# Designing a minibinder against 6-carboxy-5,6,7,8-tetrahydropterin synthase

How can a helical protein grip a surface that mixes tiny side chains with polar and aromatic ones? That was the problem posed by this site on 6-carboxy-5,6,7,8-tetrahydropterin synthase from Gammaproteobacteria. Alanine and glycine leave backbone accessible, while histidine and tyrosine offer both flat rings and hydrogen-bonding groups.

Target sequence: MLDNNTFMIKVTIKHAFQAAVSLRNYDGPCAQLHGHTYKVSATFSAIKTTNDMVIDFYEAKKWIEETVKPLDYSHINTVKPFDRINPTSENICYWIYQTLQEKIPNSIAIQSVTLAENDTCHVTYEPDAKNQ

Starting binder, 94 residues: GKSYIDQLRDLLDEYEKKGKSMPKLLFKFLKKIIKILENDLDDDLIEELIDEVAEAQANLPDKESVIVIMHVALKFLEDGNPEKAVEVLKEFAN

The two are predicted to dock like this:
């Protein structure tokens, strides 16, 4: 039996997608259209477990896949809201968090979402617990 | 305006004739895209190129951007949207 008063159990699910992107209002190399294999890591916790699990791995994988599906094999600059919002890794990461948050039960908290555009560069969004 | 096939041919001519270089892998794939477009988005030709891109992905890890752009373009072709496939390829190559 998990004891949530002593320590927190976190579960991380990883997923990858491939997309083309260019940065707007930018003079560096990323202003040219280029491709990334993006790697998403979503870390979850629960205040109280259900069936001795923080989250069902099968359901979590599906929610993450559904969340990123509009971005996978896409030109992100043409996918809402990135037709208006600059598709920086920061903005994509936050959008993934917001979209995933809408799909999961209220009993599960997202601790962080990490979006890596390559092996050396990543962005992590950690929501404030009182804003979940 | 020009057909999307002619737009890609012009792009290849610019690289060959005007001294611009492009990666050999991109040049090879663009010629195969033109063949697909000339054959009314033939499903067998599209599948063949998908397999070639997957093989290149496994064997040429340092060509990530070319590989990803090809996956995006091939998705547009599979969806029956050759104009968007050509647009993304032109933007990448310029």
């Amino acid at each position: 039996m998990l004891d949530n008063n002593t320590f927190m159990i976190k579960v991380t699910i990883k997923h990858a997608f491939q997309a083309a992107v260019s940065l707007r209002n930018y003079d560096g190399p990323c202003a040219q259209l280029h491709g990334h294999t993006y790697k998403v890591s979503a870390t979850f916790s629960a205040i109280k477990t259900t069936n001795d699990m923080v989250i069902d791995f099968y359901e979590a994988k599906k929610w993450i896949e559904e969340t990123v599906k509009p971005l996978d094999y896409s030109h992100i600059n043409t996918v809402k809201p990135f037709d208006r919002i600059n598709p920086t890794s920061e903005n994509i990461c936050y959008w993934i968090y917001q979209t995933l948050q809408e799909k999961i039960p209220n009993s599960i908290a997202i601790q962080s979402v990490t979006l890596a555009e390559n092996d050396t560069c990543h962005v992590t969004y950690e929501p404030d617990a009182k804003n979940q | 305006g020009k057909s999307y096939i002619d737009q890609l041919r012009d792009l290849l001519d610019e690289y060959e004739k005007k001294g611009k270089s492009m990666p050999k892998l991109l040049f090879k794939f663009l010629k195969k895209i033109i063949k697909i477009l000339e054959n009314d988005l033939d499903d067998d030709l599209i599948e063949e190129l998908i397999d070639e891109v997957a093989e290149a992905q496994a064997n040429l890890p340092d060509k990530e951007s070319v590989i990803v752009i090809m996956h995006v373009a091939l998705k547009f072709l599979e969806d029956g949207n050759p104009e968007k496939a050509v647009e993304v390829l032109k933007e990448f190559a310029n």

The target's strands contributed Gln18, Ala19, Ala20, His34, Gly35, His36 and Thr37 to the site, and its loops added Ser22, Leu33, Tyr73, Ser74 and His75. The starting binder faced it with helices 4 and 5.

All structures and binding effects described here were computed, and none was measured. A script chose substitutions in the binder, and each variant was compared with its parent, the best design up to that point.

## 1. Helices 4 and 5

The first variant combined Glu64Ala, Val68Trp, Ile69Trp and Glu91Asp. Glu64 had hydrogen-bonded to target Thr37, including its backbone, and Val68 had rested against target Gln18, Ala19, Gly35 and His36. Ile69 and Glu91 had touched target Leu33.

Following these substitutions, the target was predicted to be bound far worse than by the parent. No reliable complex emerged. The tryptophans may have crowded the strands while alanine gave up hydrogen bonds, but the effects could not be separated.

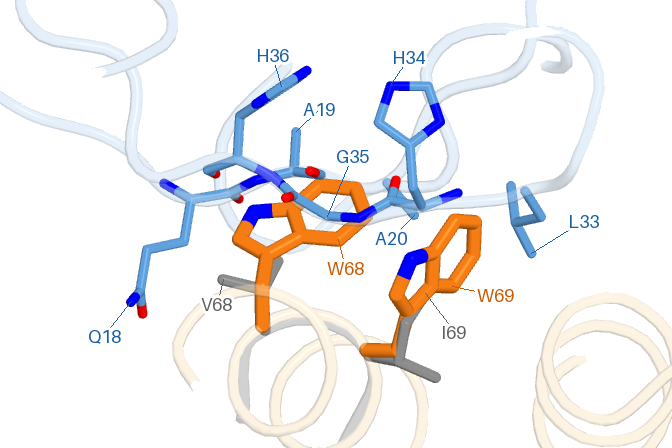
Val68Trp and Ile69Trp laid onto the parent's pose near target Gln18, Leu33 and Gly35, with old side chains gray, new ones orange and target residues blue. Only one of the repeated predictions is pictured each time, with dashes for its possible hydrogen bonds; only those that persist from model to model count as bonds in the text.

## 2. Position 68

Val68Asp replaced the valine lying against target Gln18, Ala19, Gly35 and His36.

This variant was predicted to be a far worse binder than the parent, and it could not be placed with confidence. Aspartate is close to valine in size, but burying its charge against alanine and glycine would probably cost hydration with little in return.

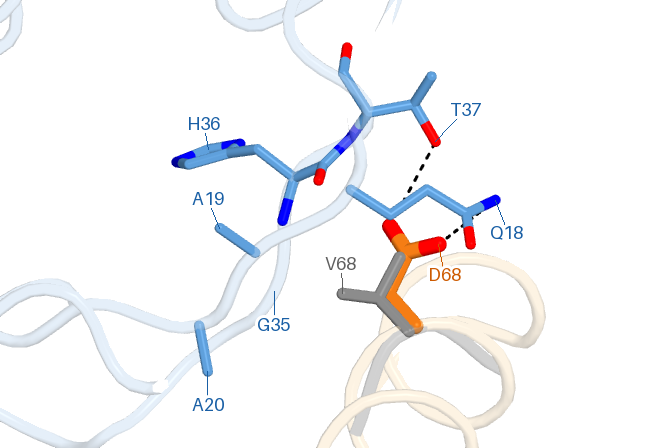
Val68Asp beside target Gln18, Ala19, Gly35 and His36.

## 3. Position 71

His71Asn changed a helix 4 residue that had leaned on target Tyr73.

Relative to the parent, it greatly strengthened the predicted association. Asn71 kept the tyrosine contact and added a hydrogen bond to target Gln18. Binder Ile69 also gained contact with target His34, and binder Val88 with target His75. The compact amide probably suited its glutamine partner and let the helices settle closer. This variant became the parent.

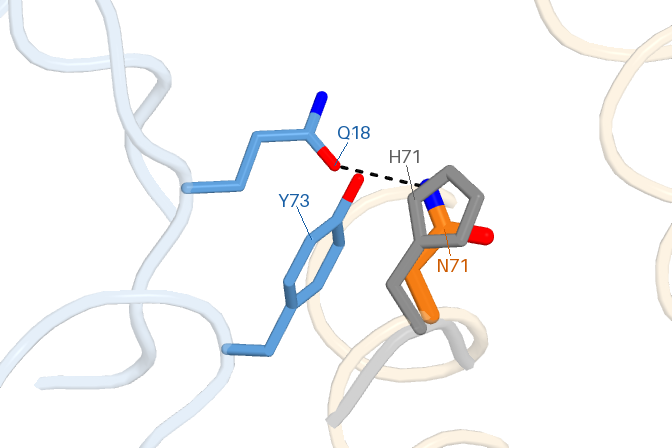
His71Asn with target Gln18 and Tyr73.

## 4. Helices 3 and 4

Next came Gln57Met, Glu64Asp, Val72Glu and Phe76Met. Gln57 had grazed target Gln18, and Phe76 target His75. Glu64 had bonded to target Thr37, while Val72 had nestled against target Ala19, Tyr73 and Ser74.

According to the prediction, these made the binder far worse at holding the target. No dependable pose was found. A buried charge at 72 and shorter reach at 64 were both plausible causes.

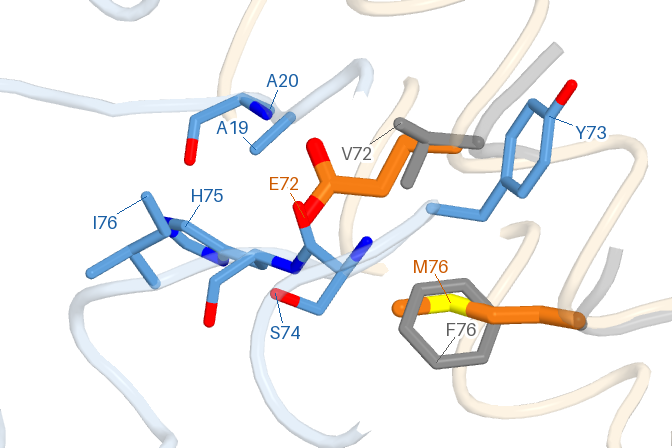
Val72Glu and Phe76Met laid onto the parent's pose near target Ala19, Tyr73 and His75.

## 5. Position 14

Glu14Lys reversed a charge on helix 1, at a position with no lasting target contact.

Following this substitution, predicted binding was worse than the parent's. Lys14 also stayed clear of the target, although binder Phe92 lost contact with target His34. The contacts did not explain how this distant change acted.

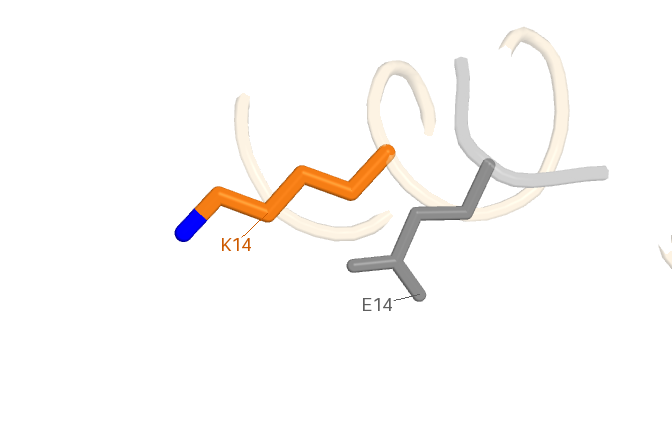
Glu14Lys, with the parent laid onto the new pose and no target residue close enough to draw.

## 6. Position 94

Asn94Gln lengthened the binder's last residue, which had not consistently touched the target.

The variant was computed to be a far worse binder than the parent. Gln94 brushed target Gln32, while binder Ile69 and Phe92 both lost target His34. A small shift in seating was possible, but the size of the penalty had no clear explanation.

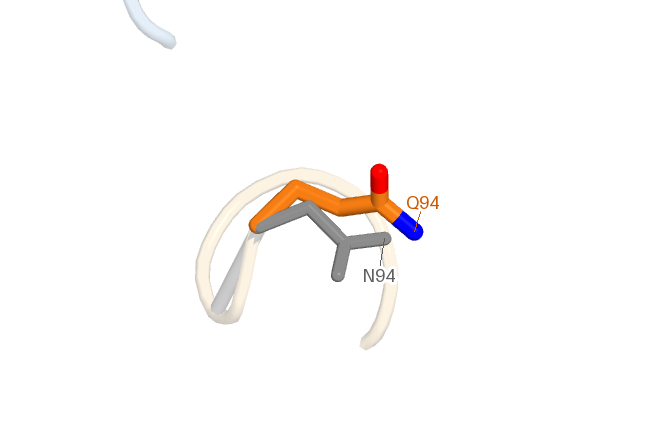
Asn94Gln, with no target residue close enough to draw.

## 7. Around target Leu33

This variant carried Val68Leu, Ile69Leu, Glu91Lys and Phe92Ile. Val68 had covered the patch around target Gly35, and Ile69 had met target Ala20, Leu33, His34 and Gly35. Glu91 and Phe92 had flanked target Leu33, with Phe92 also reaching target His34.

Relative to the parent, the set sharply weakened the modelled association and left the pose uncertain. The nonpolar positions stayed nonpolar, so shape may have mattered, though the charge reversal at 91 could also have contributed.

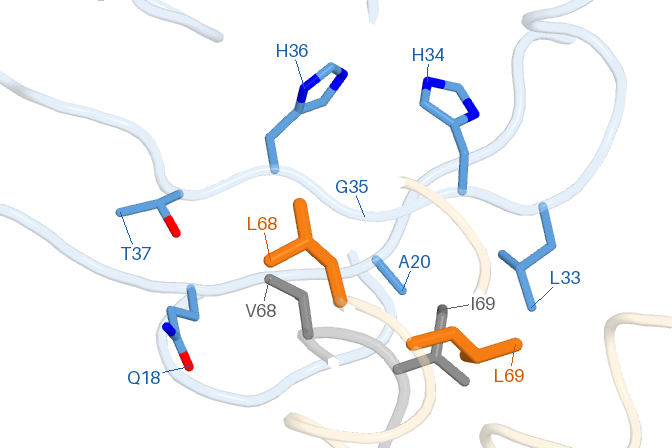
Val68Leu and Ile69Leu near target Gln18, Leu33, His34 and Gly35.

## 8. Position 83

Glu83Lys reversed a charge on helix 5, where the glutamate had made no regular target contact.

The prediction made this binder far worse at holding the target. Lys83 found no partner there either, while binder Ile69 and Phe92 lost target His34 and binder Val88 lost target His75. The new charge may have disturbed helix 5, an indirect effect that the contacts could not establish.

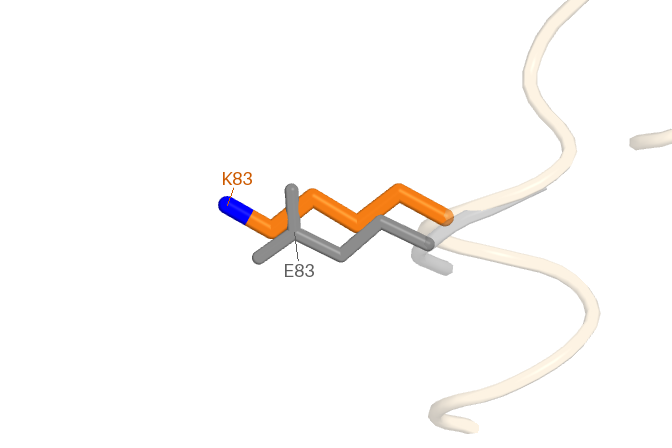
Glu83Lys, with no target residue near enough to show.

## 9. Helices 3, 4 and 5

Gln57Glu, Glu64Asp, Val72Phe and Glu91Lys were combined. The old residues had, respectively, skimmed target Gln18, bonded to target Thr37, lain against target Ala19, Tyr73 and Ser74, and touched target Leu33.

Following these changes, the target was expected to be bound far worse than by the parent. The complex could not be modelled reliably. The ring at 72 might have been too large, but the accompanying substitutions obscured its role.

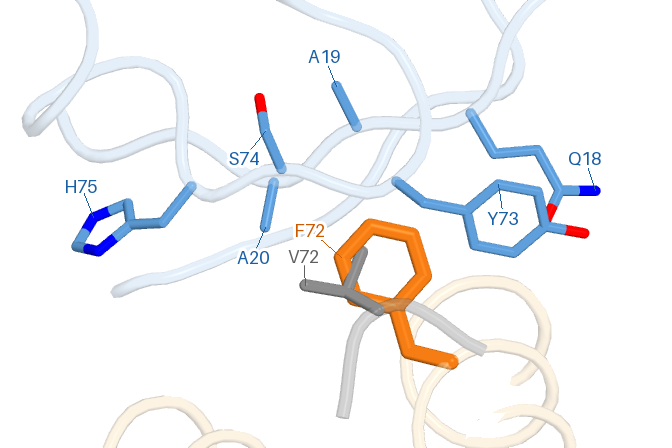
Val72Phe near target Ala19, Tyr73 and Ser74.

## 10. Around target Gly35 and Leu33

This variant brought together Ser65Asn, Ile69Ser, Glu91Met and Phe92Gln. Ser65 had hydrogen-bonded to the backbone of target Gly35. The other three had surrounded target Leu33, with Ile69 extending to target Ala20, His34 and Gly35.

It was predicted to be a far worse binder than the parent. Asn65 touched target His34 and bonded backbone to backbone with target Gly35, whose backbone Ser69 also engaged. Met91 met target Leu33 and His75, but Gln92 only grazed target Leu33 and His34. Binder Glu64 lost its bond to the backbone of target Thr37, and binder Val88 lost target His75. The new contacts apparently could not compensate for these losses and the reduced nonpolar cover.

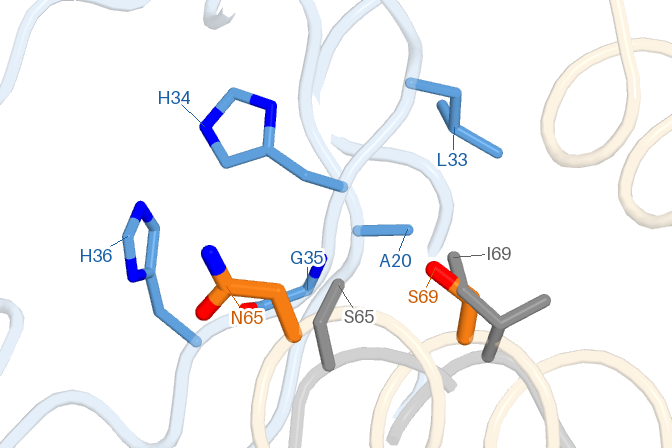
Ile69Ser and Ser65Asn near target Leu33, His34 and Gly35.

## 11. Helices 1, 4 and 5

Glu16Gln, Ile67Thr, Phe76Met and Val88Leu came together. Glu16 and Ile67 had made no sustained target contact. Phe76 had skimmed target His75, and Val88 had rested against it.

Relative to the parent, these substitutions strengthened the predicted association. Leu88 bridged target Leu33 and His75, Met76 still only skimmed that histidine, and Gln16 and Thr67 remained out of contact. Binder Gln57 gained a hydrogen bond to target Gln18, while binder Phe92 lost target His34. Leucine's longer reach may have helped, but no substitution was isolated. All four were carried forward in the new parent.

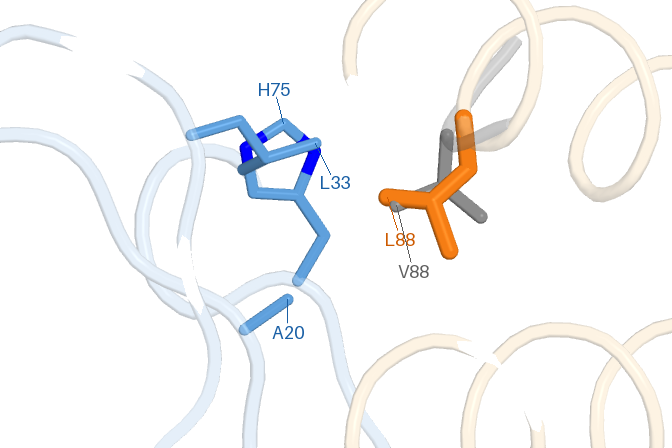
Val88Leu with target Ala20, Leu33 and His75.

## 12. Position 72

Val72Phe was now tested alone. The valine had fitted among target Ala19, Ala20, Tyr73 and Ser74.

According to the prediction, it made the binder far worse at holding the target, with no trustworthy pose. Although phenylalanine can stack with tyrosine, this space probably could not accommodate a ring. The same crowding could have affected variant 9.

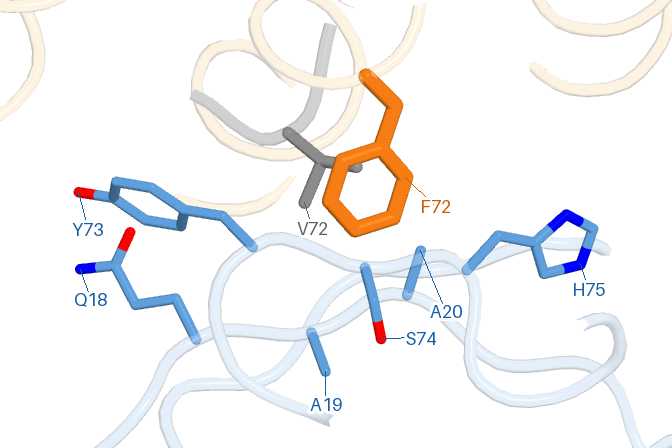
Val72Phe among target Ala19, Ala20, Tyr73 and Ser74.

## 13. Position 57

Gln57Phe replaced the helix 3 amide that had hydrogen-bonded to target Gln18.

Following this substitution, modelled binding was far worse than the parent's. Phe57 made no persistent target contact. Its ring could not reproduce the amide's hydrogen bond, which probably accounted for part of the loss.

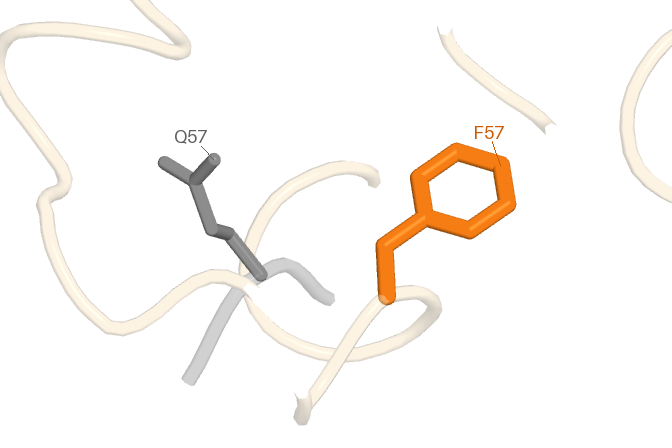
Gln57Phe, with the parent laid onto the new pose and no target residue within drawing range.

## 14. Positions 68, 69, 88 and 91

The substitutions were Val68Glu, Ile69Val, Leu88Lys and Glu91Ile. Val68 and Ile69 had covered the strands around target Gly35. Leu88 had spanned target Leu33 and His75, and Glu91 had touched target Leu33.

This variant was predicted to be a far worse binder than the parent and had no well-defined pose. Charges at the nonpolar positions 68 and 88 were likely liabilities, echoing Val68Asp, though neither was tested separately.

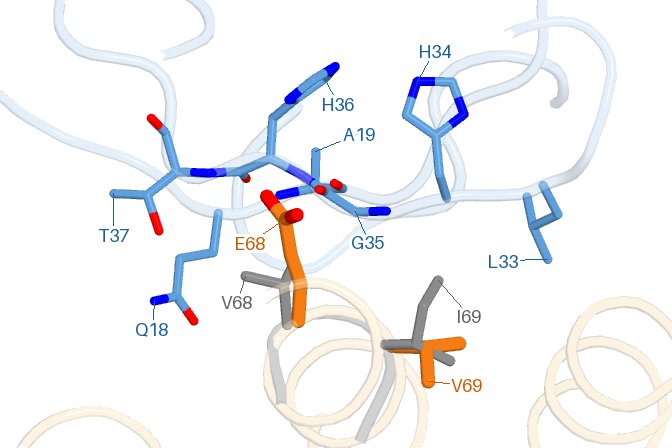
Val68Glu and Ile69Val laid onto the parent's pose near target Ala19, Leu33 and Gly35.

## 15. Positions 57, 72, 76 and 88

Gln57Ser, Val72Ala, Met76Leu and Leu88Ala were made together. Gln57 had bonded to target Gln18, Val72 had sat between the target's alanines and Tyr73, and Met76 had brushed target His75. Leu88 had contacted target Leu33 and His75.

Relative to the parent, the combination greatly weakened the computed association, and no convincing complex formed. Shortening several side chains at once probably left gaps and put target Gln18 out of reach.

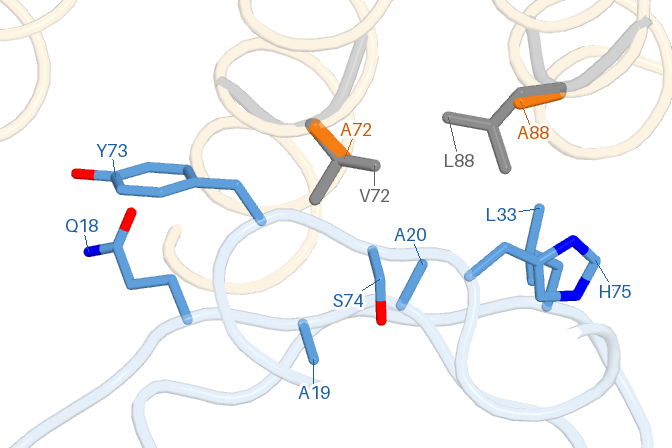
Val72Ala and Leu88Ala laid onto the parent's pose near target Ala20, Leu33, Tyr73 and His75.

## 16. Positions 30, 42, 43 and 76

This variant combined Leu30Phe, Asp42Ser, Asp43Glu and Met76Ala. Of the old residues, only Met76 had touched the target, lightly, at His75.

The prediction made this binder far worse at holding the target. None of the new residues kept a target contact. Binder Glu87 hydrogen-bonded and packed against target His75, which binder Glu91 also reached. However, binder Gln57 lost its bond to target Gln18, binder Glu64 its bond to the backbone of target Thr37, and binder Ile69 its contact with target Ala20. The binder may have tilted away from the strands, though which substitution was responsible remained unclear.

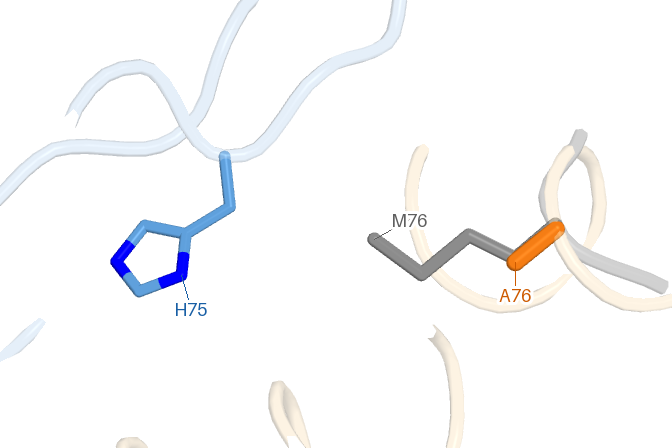
Met76Ala beside target His75.

## 17. Position 65

Ser65Tyr enlarged the residue that had hydrogen-bonded to the backbone of target Gly35.

Following this substitution, the target was predicted to be bound far worse than by the parent. Tyr65 found no stable contact, and neighboring binder Glu64 lost its bond to the backbone of target Thr37. Tyrosine kept a hydroxyl, but probably held it too far out to take serine's place.

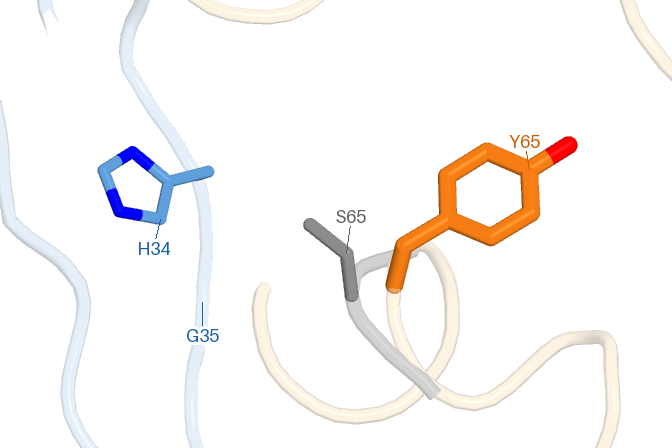
Ser65Tyr near target His34 and Gly35.

## What this target wants from a binder

The best design overall was variant 11, carrying Glu16Gln, Ile67Thr, His71Asn, Phe76Met and Val88Leu. It was predicted to bind far better than the starting design, with a confidently modelled interface.

Final sequence: GKSYIDQLRDLLDEYQKKGKSMPKLLFKFLKKIIKILENDLDDDLIEELIDEVAEAQANLPDKESVTVIMNVALKMLEDGNPEKAVELLKEFAN

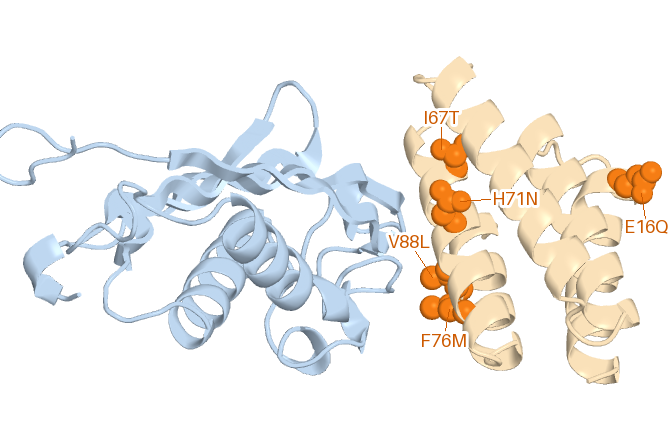
The final complex, with the target pale blue, the binder pale orange and side chains differing from the start as orange spheres.

The predictions favored a compact nonpolar center on binder helix 4: valine at 68 over target Ala19 and Gly35, isoleucine at 69 against target Leu33 and His34, and valine at 72 between the target's alanines and Tyr73. Binder Lys75 also lay against that tyrosine. On helix 5, binder Leu88, Glu91 and Phe92 surrounded target Leu33, with Leu88 extending to target His75. The preferences at 69, 88, 91 and 92 were less certain, since these changed only in combinations, and 75 was never varied.

Around that center, the predictions favored polar side chains of suitable reach: amides at binder positions 57 and 71 for target Gln18, serine at 65 for the backbone of target Gly35, and glutamate at 64 for target Thr37, although 64 was never varied alone. They argued against a negative charge at 68 and aromatic rings at 57, 65 or 72. They also disfavored lysine at 14 or 83 and glutamine at 94, so positions outside the interface could not be assumed free to change.